Designing an antibody Fv against the 10 kDa chaperonin

The target was the 10 kDa chaperonin: MKAIGNYIIVKELHETLTKTKGGLELTEKLKEDIRYRKGKIISSGPDILNKDQKILFDRVAGFPVEFDDNLYKVINIRDVIAVI

The starting Fv, numbered sequentially along each chain: VH: QVQLTESGPGLVAPSQSLSITCTVSGFSLEKYRMHWVRQPPGKGLEWLVVITSDGEVDYNSALKSRLSISKDNSKSQVFLKMNSLQTDDTAMYYCARSLSMDYWGQGTTLTVSS VL: DIELTQSPATLSVTPGDSVSLSCRASQSVDYPLHWYQQKSHESPRLLIKYITMSISGIPSRFSGSGSGTDFTLSINSVETEDFGMYFCQQMKGSSRTFGGGTKLEIK

All structures and binding outcomes here were computed, not measured.

With heavy Arg33→Tyr / light Tyr31→Asp applied to the starting design, predicted binding went down. Heavy Arg33, in CDR-H1, had formed a salt bridge and backbone hydrogen bonds with target Asp69, while light Tyr31, in CDR-L1, had rested against target Pro64 and Lys73. The new complex could not be modelled reliably, so the lost charge or the lost ring could have been responsible. The starting design remained the current lead.

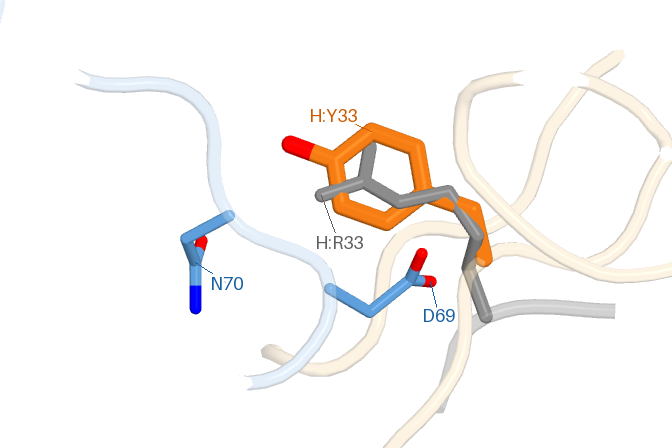
Heavy Arg33→Tyr near target Asp69 and Asn70, with the old side chain gray, the new one orange and target residues blue. Each close-up shows one of several predicted models, with close polar atoms joined by dashes; the description keeps to bonds found in a majority of the models.

The predicted effect of heavy Leu99→Ile / light Met53→Gln was improved engagement. In CDR-H3, isoleucine kept leucine's packing against target Glu66 and Leu71 and its backbone hydrogen bond to Asp69, but no longer packed against Asp69 or Asn70. In CDR-L2, glutamine replaced methionine's nonpolar contact with target Pro64 with a hydrogen bond to its backbone, plausibly a good use of an amide. Heavy Arg33 also gained a hydrogen bond to target Asn70. Both changes went into the current lead.

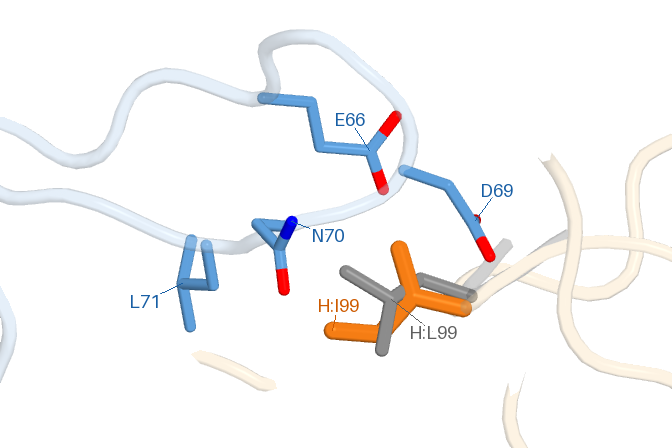
Heavy Leu99→Ile with target Glu66, Asp69, Asn70 and Leu71.

Heavy Tyr32→Gln / heavy Arg33→Pro scored far below the current lead in the predictions, and gave no dependable pose. Both original residues had touched target Asp69. Proline has neither a positive charge nor a backbone NH to donate, so it probably could not hold that aspartate as arginine had.

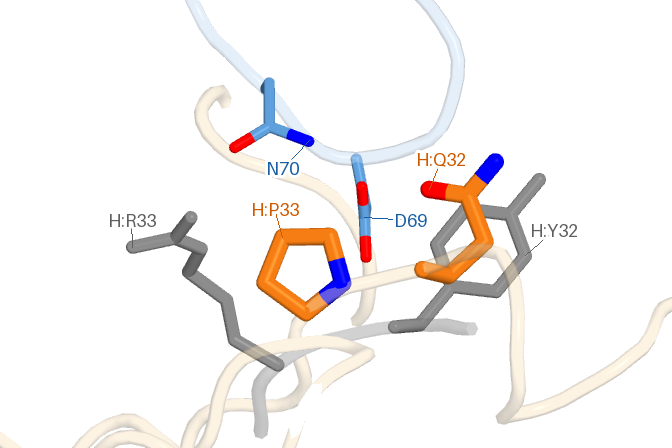
Heavy Tyr32→Gln / heavy Arg33→Pro near target Asp69 and Asn70.

When heavy Ile99→Tyr / light Gln53→Trp was applied, modelled binding fell sharply. The tyrosine kept its backbone bond to target Asp69 and its contact with Leu71, but lost Glu66. The tryptophan lay against target Pro64 without glutamine's hydrogen bond. Larger rings apparently did not make up for the contacts they displaced.

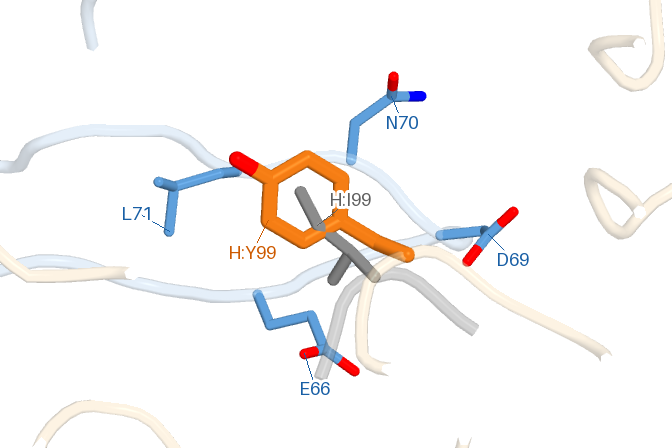
Heavy Ile99→Tyr with target Glu66, Asp69, Asn70 and Leu71.

The computed effect of heavy Arg33→Glu / light Pro32→Ile was weaker engagement. Glutamate kept a backbone hydrogen bond to target Asp69, but put a negative charge where the salt bridge had been, which likely caused repulsion. Light Ile32 made fuller contact with target Leu71 than proline had, and heavy Ser98 gained a hydrogen bond to Asp69, but these gains were not enough.

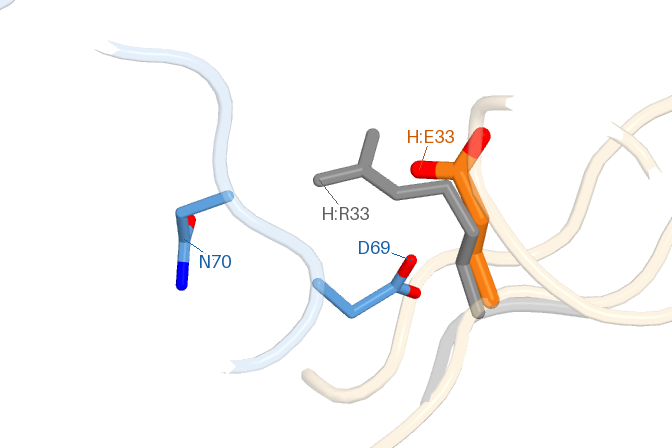
Heavy Arg33→Glu near target Asp69 and Asn70.

The predictions placed heavy Tyr32→His / light Tyr50→His below the current lead. Heavy His32 only grazed target Asp69, where tyrosine had packed. Light His50, in CDR-L2, preserved tyrosine's contacts with target Pro64, Glu66 and Leu71, including the hydrogen bond to Glu66. Smaller rings may have covered the surface less well, but the contacts did not clearly explain the drop.

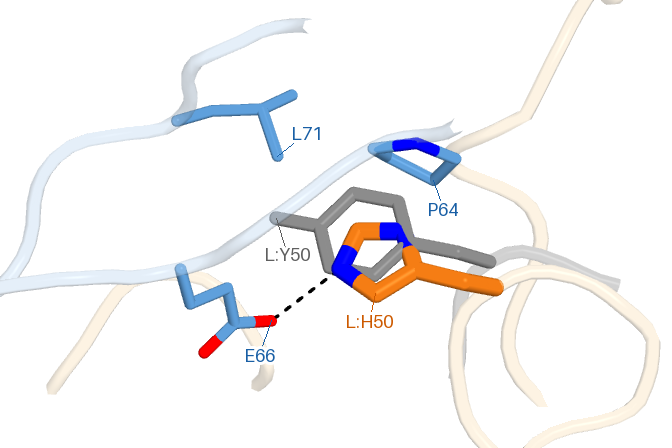
Light Tyr50→His with target Pro64, Glu66 and Leu71.

With light Ser28→His / light Tyr31→Glu, predicted binding stayed about flat. Serine had made no lasting contact, whereas histidine reached target Arg59, packing and hydrogen-bonding there. Glutamate gave up tyrosine's hold on target Pro64 and Lys73 and found no stable partner. The gain and loss within CDR-L1 may have cancelled, and neither change was kept.

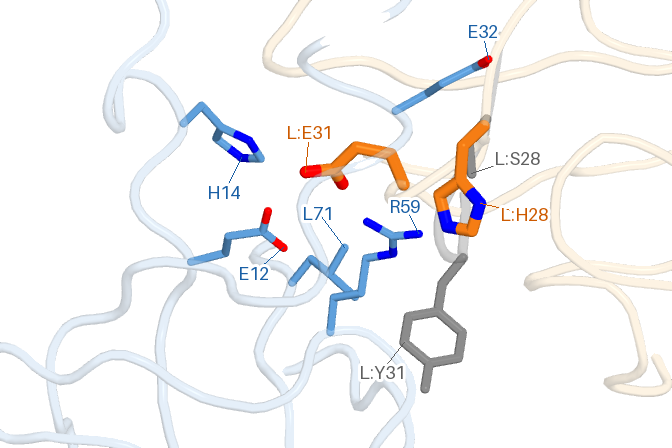
Light Ser28→His / light Tyr31→Glu, with the old binder laid onto the new pose, near target Glu12, His14, Glu32, Arg59 and Leu71.

Heavy Tyr32→Gly / heavy Arg33→Gln greatly reduced modelled engagement. Glycine, with no side chain, hardly met target Asp69. Glutamine retained the backbone hydrogen bonds with that residue but lost the salt bridge and the bond to target Asn70. This suggested that backbone bonding was insufficient once both the charge and the neighbouring ring were gone.

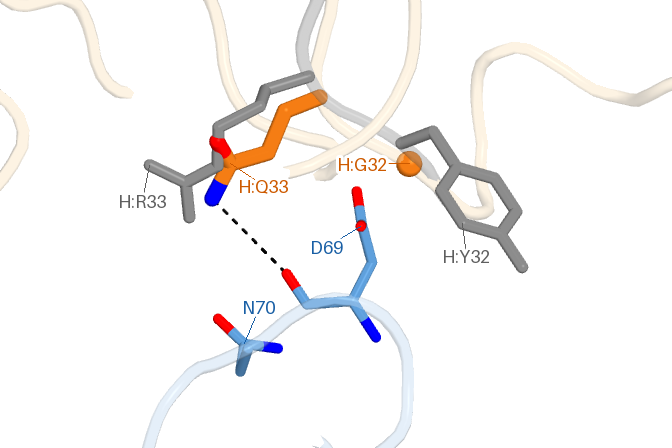
Heavy Tyr32→Gly / heavy Arg33→Gln near target Asp69 and Asn70.

Heavy Tyr32→Asn / light Tyr31→Phe was predicted to be roughly level with the current lead. Phenylalanine kept the contacts with target Pro64 and Lys73, which evidently needed no hydroxyl. Asparagine only brushed target Asp69, but heavy Lys31 and Ser53 gained backbone hydrogen bonds to it. Against that, light Lys49 lost its salt bridge to target Glu66, and heavy Arg33 and Ile99 lost hydrogen bonds to target Asn70 and Asp69, respectively. The current lead stood.

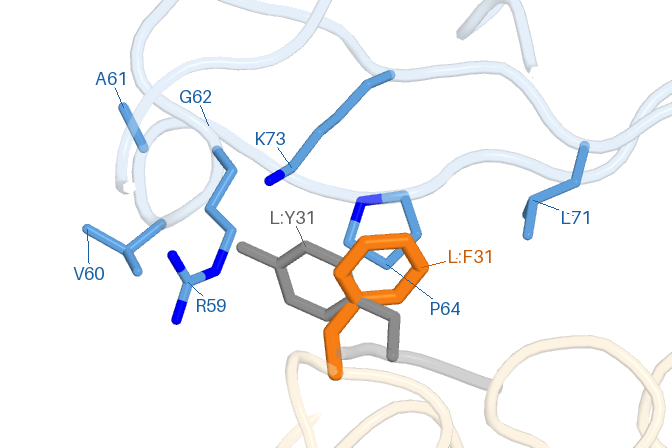
Light Tyr31→Phe with target residues including Pro64, Leu71 and Lys73.

Applying light Pro32→His / light Lys92→Tyr raised predicted binding. Histidine, like proline, made only slight contact with target Leu71. In CDR-L3, Lys92 had begun in a salt bridge with target Glu32, but in the current lead it sat near the like-charged Arg37. Tyrosine removed that pairing, lay against target Glu28 and hydrogen-bonded to target Lys31, while light Tyr31 gained contact with target Glu12. Relieved repulsion may have helped, though neither change was tested alone. This design became the current lead.

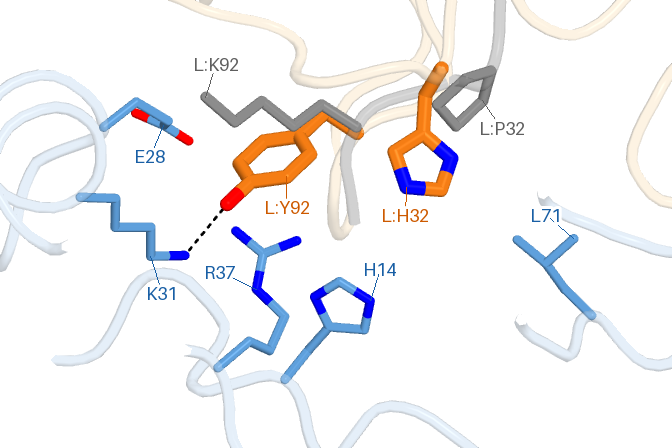
Light Pro32→His / light Lys92→Tyr with target His14, Glu28, Lys31, Arg37 and Leu71.

The modelled effect of heavy Ile99→Val / light Tyr50→Gly was a steep loss of engagement, with no trustworthy pose. In the current lead, isoleucine lay against target Asp69, Asn70 and Leu71, and tyrosine covered Pro64, Glu66 and Leu71. Shortening one and removing the other probably hollowed out the packing around Leu71.

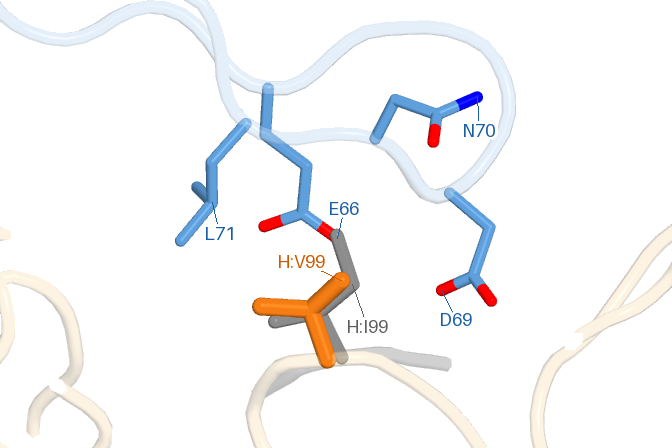
Heavy Ile99→Val near target Glu66, Asp69, Asn70 and Leu71.

Computed scoring put heavy Ser98→Arg / heavy Ser100→Asp below the current lead. Ser98 had only skimmed target Asp69, and arginine formed no salt bridge despite the nearby acids. Ser100 had hydrogen-bonded to target Glu66, where aspartate now brought a like charge. The pose shifted and heavy Ile99 left target Asn70 and Leu71, possibly in response to repulsion or added bulk in CDR-H3.

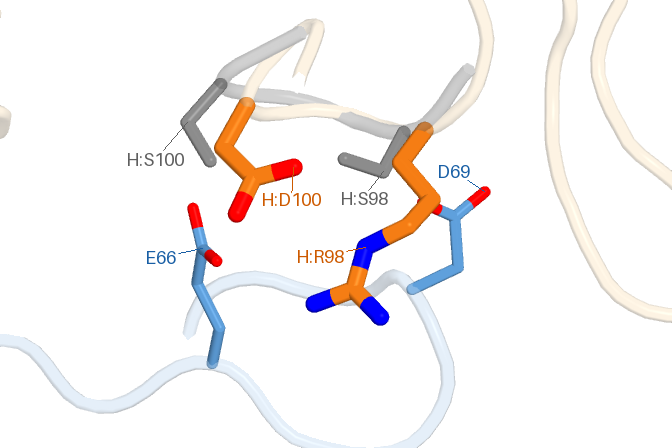
Heavy Ser98→Arg / heavy Ser100→Asp with target Glu66 and Asp69.

With heavy Arg33→Phe / light Tyr31→Asn, predicted binding dropped a long way, and the pose moved. Phenylalanine kept only a backbone hydrogen bond to target Asp69. Asparagine still touched target Pro64 but lost tyrosine's contacts with Glu12 and Lys73. Since an earlier design had lost light Tyr31 and stayed level, the missing arginine was the stronger suspect.

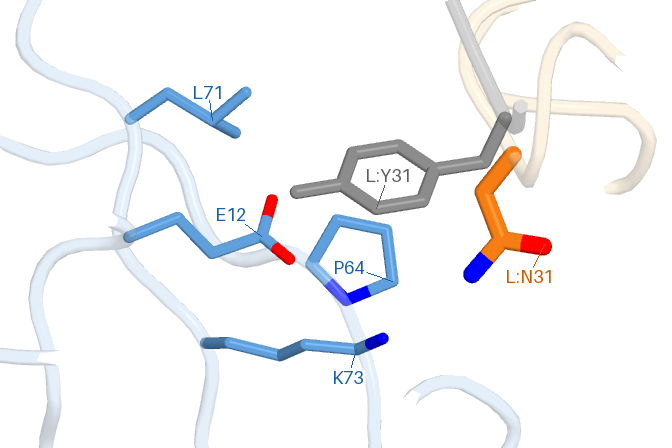
Light Tyr31→Asn with target Glu12, Pro64, Leu71 and Lys73.

Heavy Tyr32→Leu / light Tyr50→Met left modelled engagement far weaker. Leucine still packed against target Asp69. Methionine held target Pro64 and Leu71 but lost both the packing and the hydrogen bond with Glu66, and heavy Ile99 traded its packing against target Asp69 and Asn70 for Glu66. The pattern suggested that light position 50 needed a hydrogen-bond donor as well as nonpolar surface.

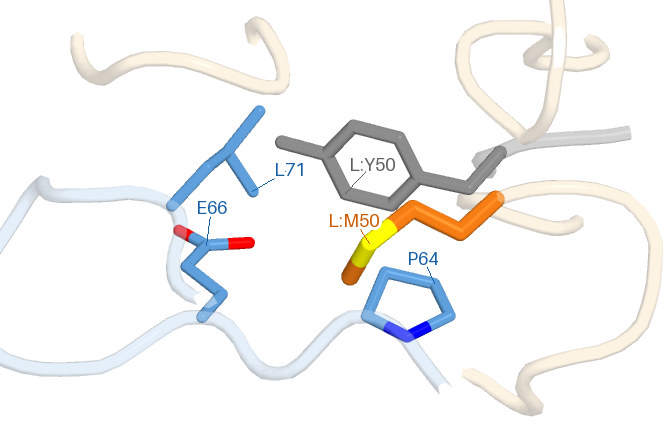
Light Tyr50→Met with target Pro64, Glu66 and Leu71.

The predictions placed heavy Asp54→Lys / heavy Ser98→Ala above the current lead. Position 54, in CDR-H2, had no persistent contact before or after, and alanine only grazed target Glu66. The pose shifted, however: heavy Lys31 formed a salt bridge with target Asp68, and both it and heavy Ser53 made backbone hydrogen bonds to Asp69, while heavy Tyr32 and Ile99 let go of that residue. Reversing a negative charge may have eased the approach to this acidic loop, but the two changes were not separated. Both were kept.

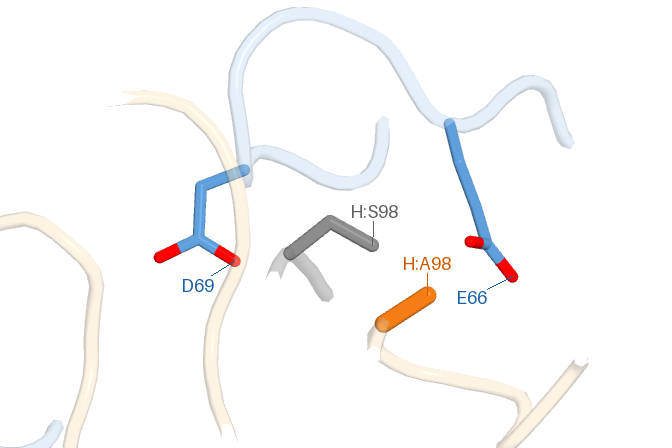
Heavy Ser98→Ala with target Glu66 and Asp69.

That design was the best overall, with a confidently modelled interface and predicted binding far above the start. It carried heavy Asp54→Lys / Ser98→Ala / Leu99→Ile and light Pro32→His / Met53→Gln / Lys92→Tyr.

Its sequence was: VH: QVQLTESGPGLVAPSQSLSITCTVSGFSLEKYRMHWVRQPPGKGLEWLVVITSKGEVDYNSALKSRLSISKDNSKSQVFLKMNSLQTDDTAMYYCARAISMDYWGQGTTLTVSS VL: DIELTQSPATLSVTPGDSVSLSCRASQSVDYHLHWYQQKSHESPRLLIKYITQSISGIPSRFSGSGSGTDFTLSINSVETEDFGMYFCQQMYGSSRTFGGGTKLEIK

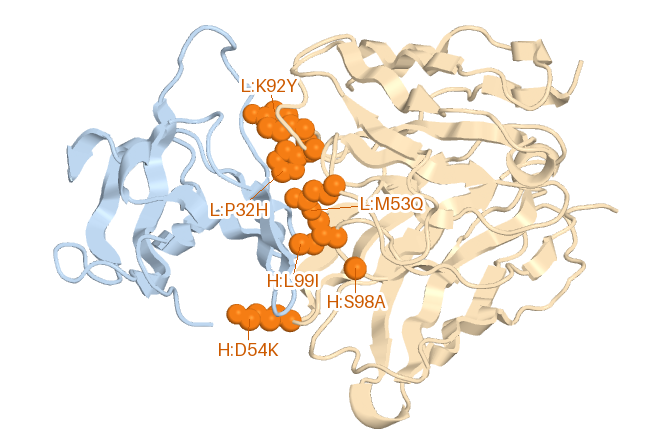
The whole final complex, with the target pale blue, the binder pale orange and side chains that differ from the start as orange spheres.

For this target, the predictions favored positive charges and hydrogen-bond donors around its Asp68 and Asp69, supplied by heavy Lys31, Arg33 and Ser53. Every design that replaced heavy Arg33 fared worse, though always with a second change, whereas heavy Tyr32 appeared more dispensable.

At target Pro64, Glu66 and Leu71, they favored close packing combined with hydrogen bonds: isoleucine at heavy 99, serine at heavy 100, tyrosine at light 50 and glutamine at light 53. A ring at light 31 suited target Pro64 and Lys73, although its loss could apparently be offset. Light Tyr92 made no steady contact in the final model, so its main value may have been removing a positive charge near target Arg37.

The predictions argued against acids facing target Glu66 or Asp69, against a ring or a shorter side chain at heavy 99, and against giving up light Tyr50.